# Designing an antibody Fv against a magnesium transporter

The target, a magnesium transporter or one domain of it: MVYLNFTNLDSETQERLLSVSKEDVVSRSGTELRQFAEIHDKDYDALLEDEAMRNLYNYDFVFNM

The starting Fv, with its heavy chain (HC) and light chain (LC) each numbered sequentially: VH: EVQLVQSGAEVKKPGASVKVSCKASGYNFTSFIVHWVRQAPGQGLEWIGGIRLLTGRKFYRRKFQGRVTMTADTSTSTVYMELSSLRSEDTAVYYCARHHFKYSSEYYWGQGTLVTVSS VL: DVQVTQSPSSLSASVGDRVTITCRSSESISAFFYINGISWYLHKPGKAPQLLIYETDKLKSGVPDRFSGSGSGTDFTLTISSLQPEDFATYYCQQDFFGSLTFGQGTKVEIK

A model of the two together, with the target as the first chain:
């Protein structure tokens, strides 16, 4: 059993996982994130991407052989 | 070990453009944000903008919006900053800095590139 | 944009002195979303900036433990417990707010 984190994955895999993570952030926190973006005059899509990336960096991916 | 190597010094006339390169060595190129920071003579550090390497998303300080373009070439692990419509006050040492998105202590700086703008 | 203000702009001190530099952010950051906190840098002419403190109070590996950081909300402090000759430099605080960086104006520390 091999444990990998997000930084160990190739860029194509990273991009695919980022898309999934963005959907998760929208589902869980989308309304709050849009309000935060408006209050602080930030780009919602940029904030979404950052939150999604942060979640991926904290995740250990398991690879079975 | 991570190293950031920048292109050499430039001398430009007002109104011209300059393009500074920053080549990263090591692996995990796309896991980083690359920032550009400058210091004019007698001044403090000034952030210009940054680029997310995974997605290509760019974000520029408002002061530079419209004059700066940041790009990346993942095949050569190189990031570029182009500043147009140069003025004498753009004379500065320009640094690229690489920030790991998760590991906040992983901040690495290039050696700096002197850009001189003079008539 | 977040503004970050340092105090003092410059100071003179002797070797062995305790030095305190303060940094105030114009905005307190929401705890709902992650940010990196305040970082402190040392900068000498002709060299790249050197990270001293990250995430407000964490010491960068290889940095002497005479350096420490503290603070919360909008107010942050860098302390040098016993100033050394090599600590002559300009110090910057820096805030990262979702990839937008803001540096304080700098504090020049001169050794008498």
């Amino acid at each position: 059993m091999v444990y990998l984190n997000f930084t160990n994955l190739d860029s194509e895999t990273q991009e695919r996982l980022l898309s999934v993570s963005k959907e998760d952030v929208v589902s869980r926190s989308g309304t709050e994130l849009r309000q935060f973006a408006e209050i602080h005059d930030k780009d919602y899509d940029a904030l979404l991407e950052d939150e999604a990336m942060r979640n991926l960096y904290n995740y250990d991916f398991v690879f079975n052989m | 070990e991570v190293q950031l190597v920048q292109s050499g010094a430039e001398v430009k006339k007002p109104g011209a453009s300059v393009k500074v390169s920053c080549k990263a060595s090591g692996y995990n190129f796309t896991s980083f944000i690359v920032h550009w920071v400058r210091q004019a003579p007698g001044q403090g550090l000034e952030w210009i903008g940054g680029i997310r390497l995974l997605t290509g998303r760019k974000f520029y300080r408002r002061k530079f919006q419209g004059r700066v373009t940041m790009t990346a070439d993942t095949s050569t692990s190189t990031v570029y900053m182009e500043l147009s419509s140069l003025r004498s006050e753009d004379t500065a040492v320009y640094y690229c800095a690489r920030h790991h998105f998760k590991y906040s202590s992983e901040y690495y700086w290039g050696q700096g590139t002197l850009v001189t703008v003079s008539s | 944009d977040v503004q970050v203000t340092q105090s003092p702009s410059s100071l003179s001190a002797s070797v062995g002195d305790r030095v305190t530099i303060t940094c105030r952010s114009s905005e307190s950051i929401s705890a709902f979303f992650y940010i990196n906190g305040i970082s402190w840098y040392l900068h000498k002419p002709g060299k790249a900036p050197q990270l001293l403190i990250y995430e407000t109070d964490k010491l960068k590996s290889g940095v002497p433990d005479r350096f420490s950081g503290s603070g919360s909300g909008t107010d942050f402090t860098l302390t040098i417990s016993s100033l050394q000759p090599e600590d002559f430099a300009t110090y910057y605080c820096q805030q990262d707010f979702f990839g937008s960086l803001t540096f304080g104006q700098g504090t020049k520390v001169e050794i008498k």

Every structure and outcome here is a computed view of the interface, not a lab result.

1. Would HC T55V + HC Y103L bind the target more weakly than the starting design, or more strongly? More weakly, the prediction says. HC T55, in CDR-H2, hydrogen-bonds to target E49, while HC Y103 in CDR-H3 only grazes target N5. Valine has threonine's shape without its hydroxyl, so losing that bond is a plausible cause, but the variant has no reliable structure to check. The start remains the working design.

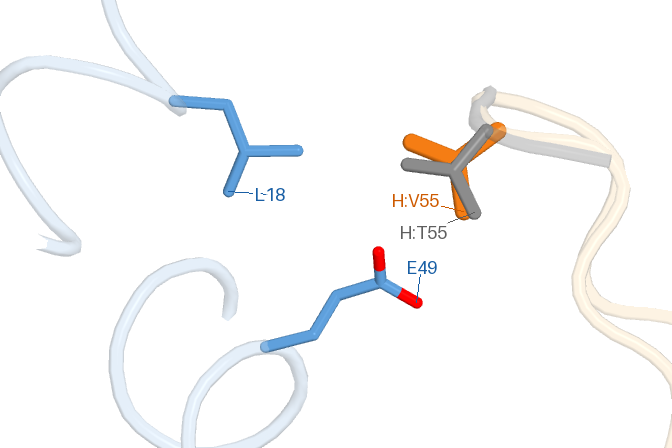
HC T55V beside target L18 and E49, with the old side chain gray, the new one orange and target residues blue. Only one of the repeated predictions is pictured each time, with dashes for its possible hydrogen bonds; the text follows the consensus of the predictions, so the two can differ.

2. If HC F101P + HC S104Q were built, would it beat the working design? Yes, it is predicted to bind better. In CDR-H3, HC F101 lies against target D50, M53, R54 and Y57, whereas proline keeps only Y57. Neither residue at HC 104 makes a lasting contact. Elsewhere, HC N28 gains hydrogen bonds to the backbone of target T7 and L9, and HC S31 bonds to target Q14, though HC R62 loses its salt bridge to target D41. Removing the bulky ring may let CDR-H1 settle closer, but neither mutation is tested alone. Both join the working design.

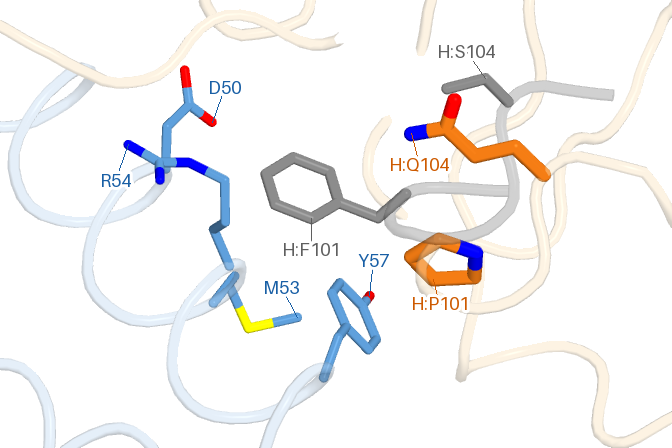
HC F101P + HC S104Q with target D50, M53, R54 and Y57.

3. Does HC L54Q + HC R57T raise binding? No, it lowers predicted binding sharply. Both sit in CDR-H2, where HC L54 nestles against target F6, Q14, E15 and M53, and HC R57 forms salt bridges with target D43 and E49. The variant cannot be placed with confidence, but making a greasy contact polar and removing a positive charge beside acids could each be costly.

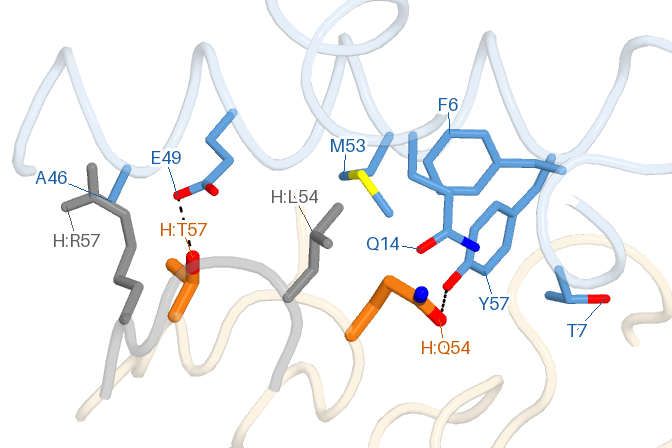
HC L54Q + HC R57T among target residues including F6, Q14, E49 and M53.

4. Is HC T55Y + LC Y34V at least as good as the working design? No, it is expected to fall far short. HC T55 hydrogen-bonds to target E49, and LC Y34 in CDR-L1 rests against target R54. Tyrosine may be too bulky for the first site and valine too short for the second, although no dependable structure shows either effect.

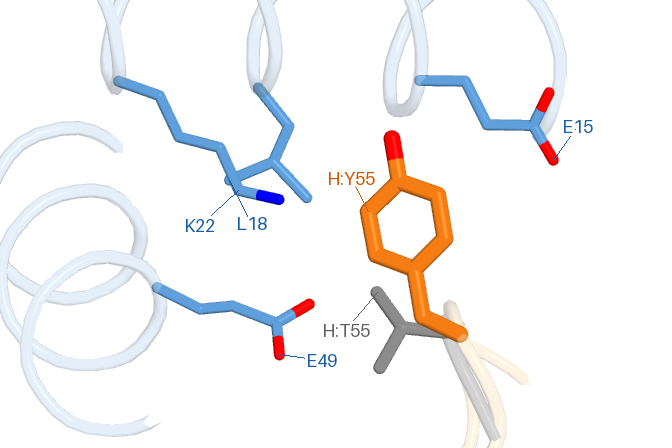
HC T55Y with target E15, L18, K22 and E49.

5. Would HC P101L + LC G99S count as affinity maturation? No, predicted affinity stays about flat. Leucine at HC 101 leans on target Y57, as proline does. In CDR-L3, LC G99 hardly reaches target D50, while serine hydrogen-bonds to it through both backbone and side chain. LC D1 also gains a salt bridge to target K42, but HC N28 loses its bond to target L9 and HC F32 leaves target T7. The gains and losses may cancel, and the pair is not kept.

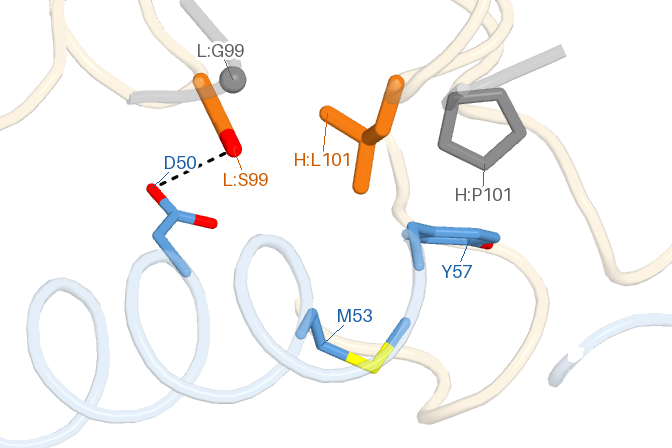
HC P101L + LC G99S near target D50, M53 and Y57.

6. Would HC N28L + LC F32I weaken binding or strengthen it? Weaken it, according to the prediction. HC N28 in CDR-H1 hydrogen-bonds to the backbone of target T7 and L9, which a leucine side chain cannot do. LC F32 in CDR-L1 lies against target E32, where isoleucine may fit less well than a flat ring. The variant's placement is uncertain, so either could be responsible.

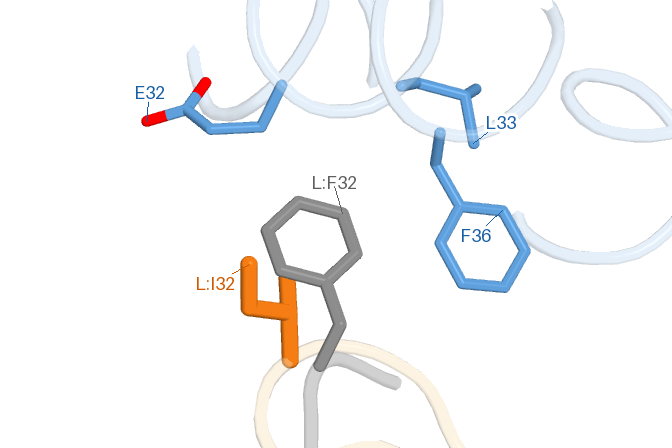
LC F32I beside target E32, L33 and F36.

7. If HC R57Y were made, would it outdo the working design? No, its modelled binding is far weaker. The arginine lies along target A46 and E49 and pairs its charge with target D43 and E49. No trustworthy structure emerges with tyrosine, but this single mutation isolates the position. A neutral ring seems a poor substitute for a long, positive side chain on this acidic patch.

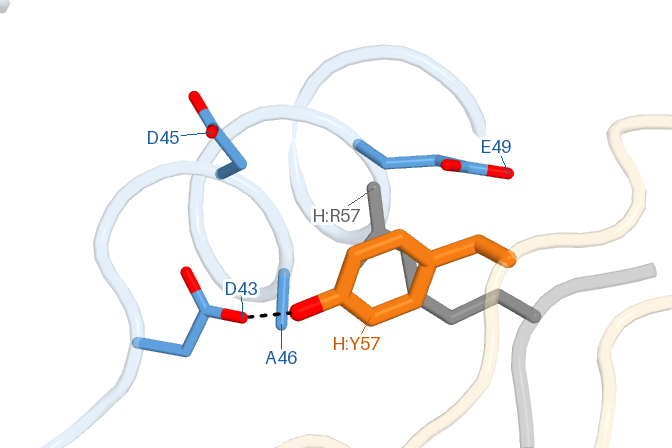
HC R57Y with target D43, D45, A46 and E49.

8. Does HC K102G improve binding? No, predicted binding drops. HC K102 in CDR-H3 rests on target Y57 and forms a salt bridge with target D60. Glycine merely brushes target Y57 and N58, and LC F33 also loses contact with target E51. The missing packing and charge probably explain the drop, perhaps along with a floppier loop.

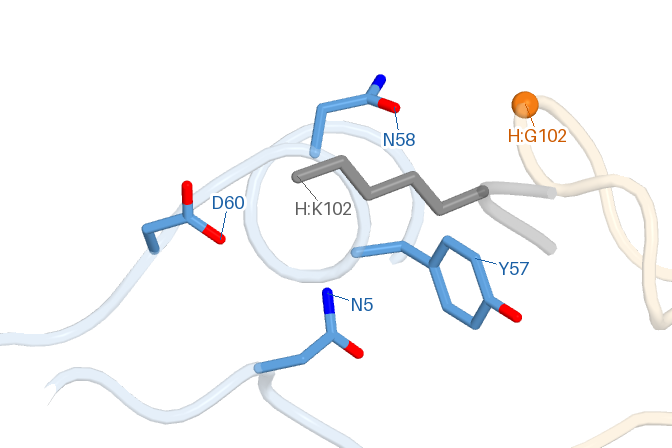
HC K102G near target N5, Y57, N58 and D60.

9. Does HC R52K + LC F97M at least match the working design? No, it is predicted to miss by a wide margin. HC R52 in CDR-H2 forms salt bridges with target E49 and D50 and touches target M53, while LC F97 in CDR-L3 meets target F36. Lysine keeps the charge but lacks the broad guanidinium group that can span neighboring acids, and methionine gives up an aromatic contact. Without a credible structure for the variant, both explanations remain inferences.

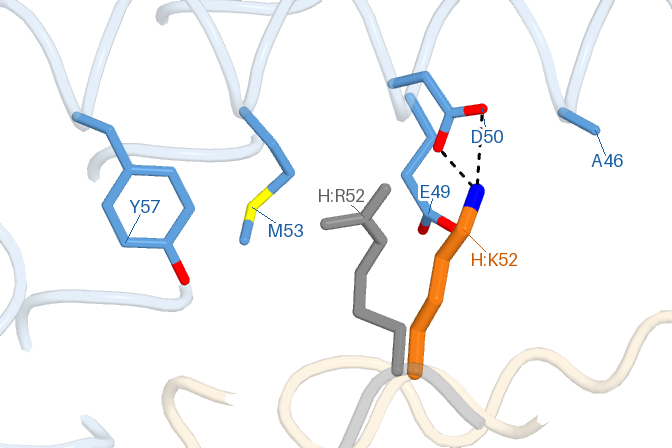
HC R52K with target A46, E49, D50, M53 and Y57.

10. Would LC F98I + LC S100Y mature affinity? No, it erodes computed affinity. In CDR-L3, LC F98 fits against target F36, L47 and D50, and LC S100 only skims target K42. Isoleucine may cover that partly hydrophobic surface less well, or tyrosine may crowd its neighbors. The modelled complex is too uncertain to say which.

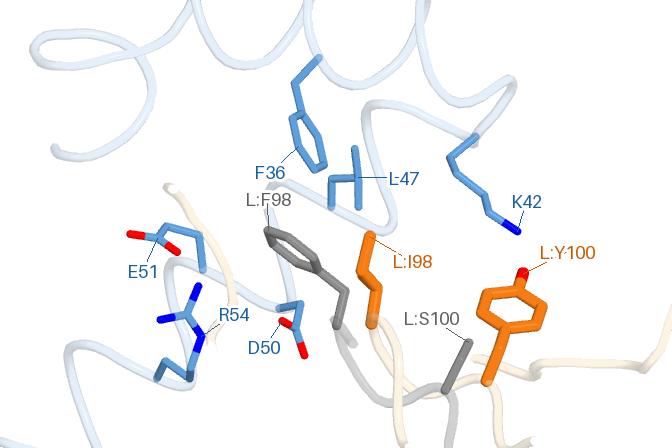
LC F98I + LC S100Y among target residues including F36, K42, L47 and D50.

11. Would HC N28Y + HC F59R bind more loosely or more tightly? More loosely, as modelled, and with no settled placement. HC F59 in CDR-H2 has no persistent target contact, whereas HC N28 bonds to the backbone of target T7 and L9. Together with step 6, this suggests that the small amide matters, though it is never replaced on its own.

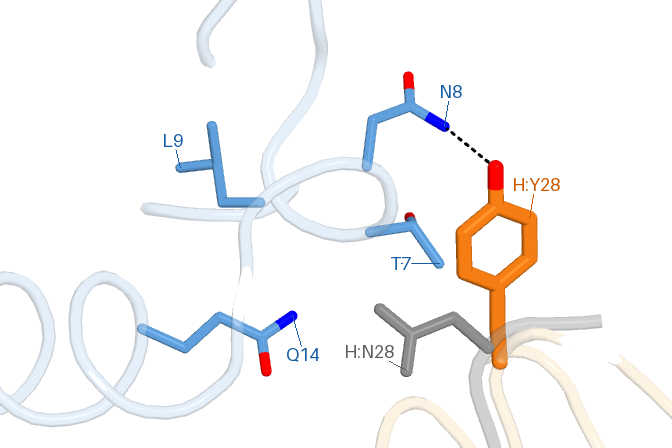
HC N28Y beside target T7, N8, L9 and Q14.

12. If HC K102G + LC F98S were built, would it beat the working design? No, it is predicted to fall short. Glycine again gives up the salt bridge to target D60 and most contact with target Y57. Serine at LC 98 loses target F36 and scarcely reaches target L47 and D50. Since HC K102G is already unfavorable alone, the serine's share is unclear.

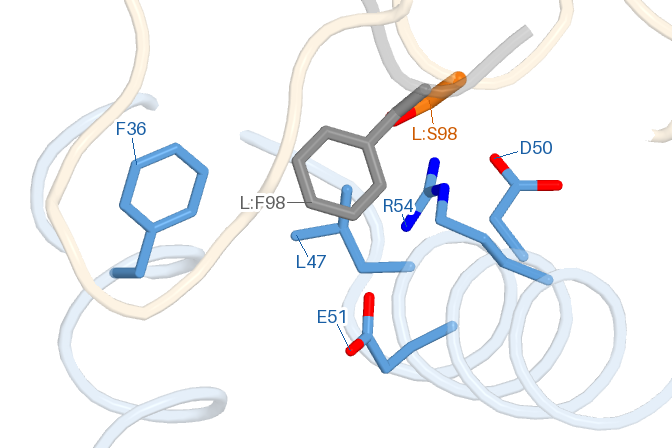
LC F98S with target F36, L47, D50, E51 and R54.

13. Does HC R57K + LC Y34D increase binding? No, predicted binding falls steeply, and no reliable structure results. Lysine stays positive but may not reproduce the arginine's salt bridges to target D43 and E49. At LC 34, aspartate could in principle pair with target R54, but it removes the ring that lies against that residue. Matching charges is apparently not enough for this pair.

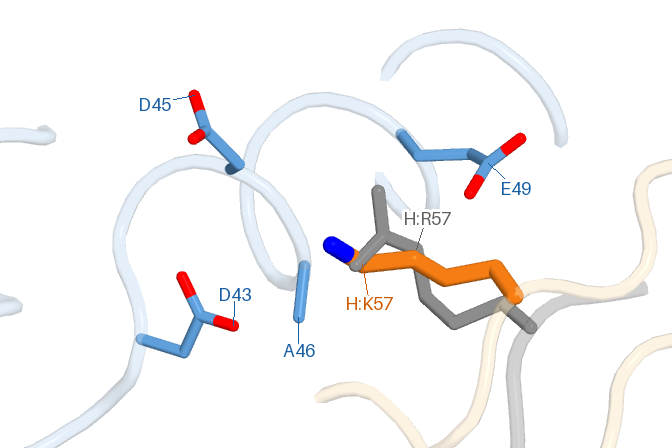
HC R57K near target D43, D45, A46 and E49.

14. Does HC H100A clear the bar set by the working design? Yes, and it is predicted to surpass it by a long way. HC H100 in CDR-H3 makes only glancing contact with target T7, and alanine has no consistent contact at all, so the contacts do not explain the gain. A smaller residue might ease crowding within the loop. The mutation joins the working design.

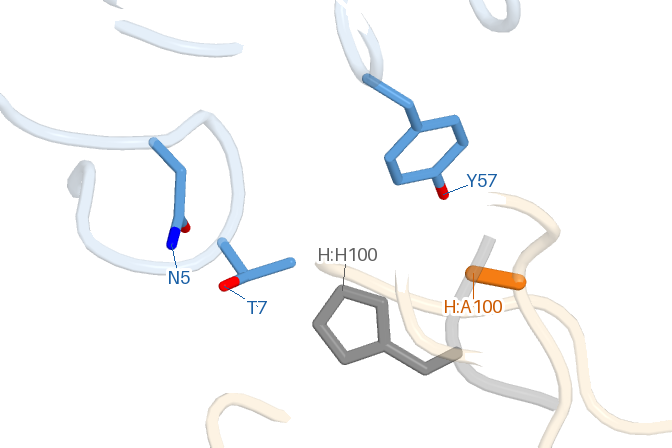
HC H100A with target N5, T7 and Y57.

15. Would LC I35T + LC G99S be an affinity-maturing change? Yes, predicted affinity improves. LC I35 in CDR-L1 lightly touches target F36 and R54, and threonine only grazes R54. Serine at LC 99 again turns a faint contact with target D50 into backbone and side-chain hydrogen bonds. LC E27 gains a salt bridge to target K42, while HC R57 loses its bridge to target D43. The serine's bonds may help, but they also appear in step 5 without a net gain, so the credit belongs to the pair. Both are kept.

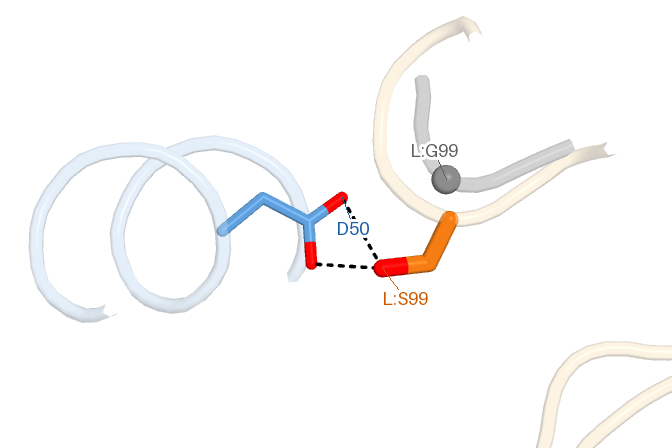
LC G99S beside target D50.

The best design carries HC H100A + HC F101P + HC S104Q + LC I35T + LC G99S. It is predicted to bind far better than the start, with moderate confidence in the modelled interface.

Its sequence is: VH: EVQLVQSGAEVKKPGASVKVSCKASGYNFTSFIVHWVRQAPGQGLEWIGGIRLLTGRKFYRRKFQGRVTMTADTSTSTVYMELSSLRSEDTAVYYCARHAPKYQSEYYWGQGTLVTVSS VL: DVQVTQSPSSLSASVGDRVTITCRSSESISAFFYTNGISWYLHKPGKAPQLLIYETDKLKSGVPDRFSGSGSGTDFTLTISSLQPEDFATYYCQQDFFSSLTFGQGTKVEIK

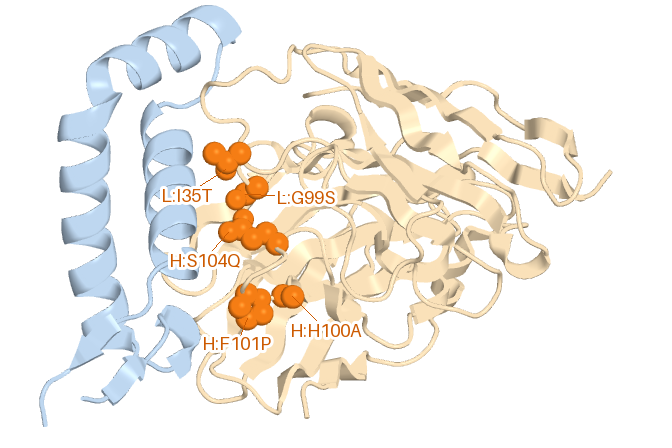
The whole final complex, with the target pale blue, the binder pale orange and side chains that differ from the start as orange spheres.

For this target, the predictions favor arginines facing the acidic helix around target E49 and D50. HC R52 pairs with both acids and HC R57 with E49, supported by small hydroxyl side chains at HC T55 and LC S99. Of these, only HC R57 is backed by a single mutation.

Around that center, they favor an amide at HC N28 for the backbone of target T7 and L9, small polar residues at HC T30 and S31 for target Q14, and leucine at HC 54. The light chain supplies aromatic packing, with LC F33 and Y34 against target F36 and LC F98 against target D50. In CDR-H3, alanine is preferred to histidine at HC 100, and proline at HC 101 does well alongside HC Q104. Lysine beats glycine at HC 102, although its contacts are not prominent in the final complex.

The predictions argue against replacing the CDR-H2 arginines, even with lysine, swapping HC N28 or T55 for greasy or bulky residues, and stripping rings from the light-chain loops. Most of those warnings come from paired mutations, so they apply more firmly to the combinations than to any one position.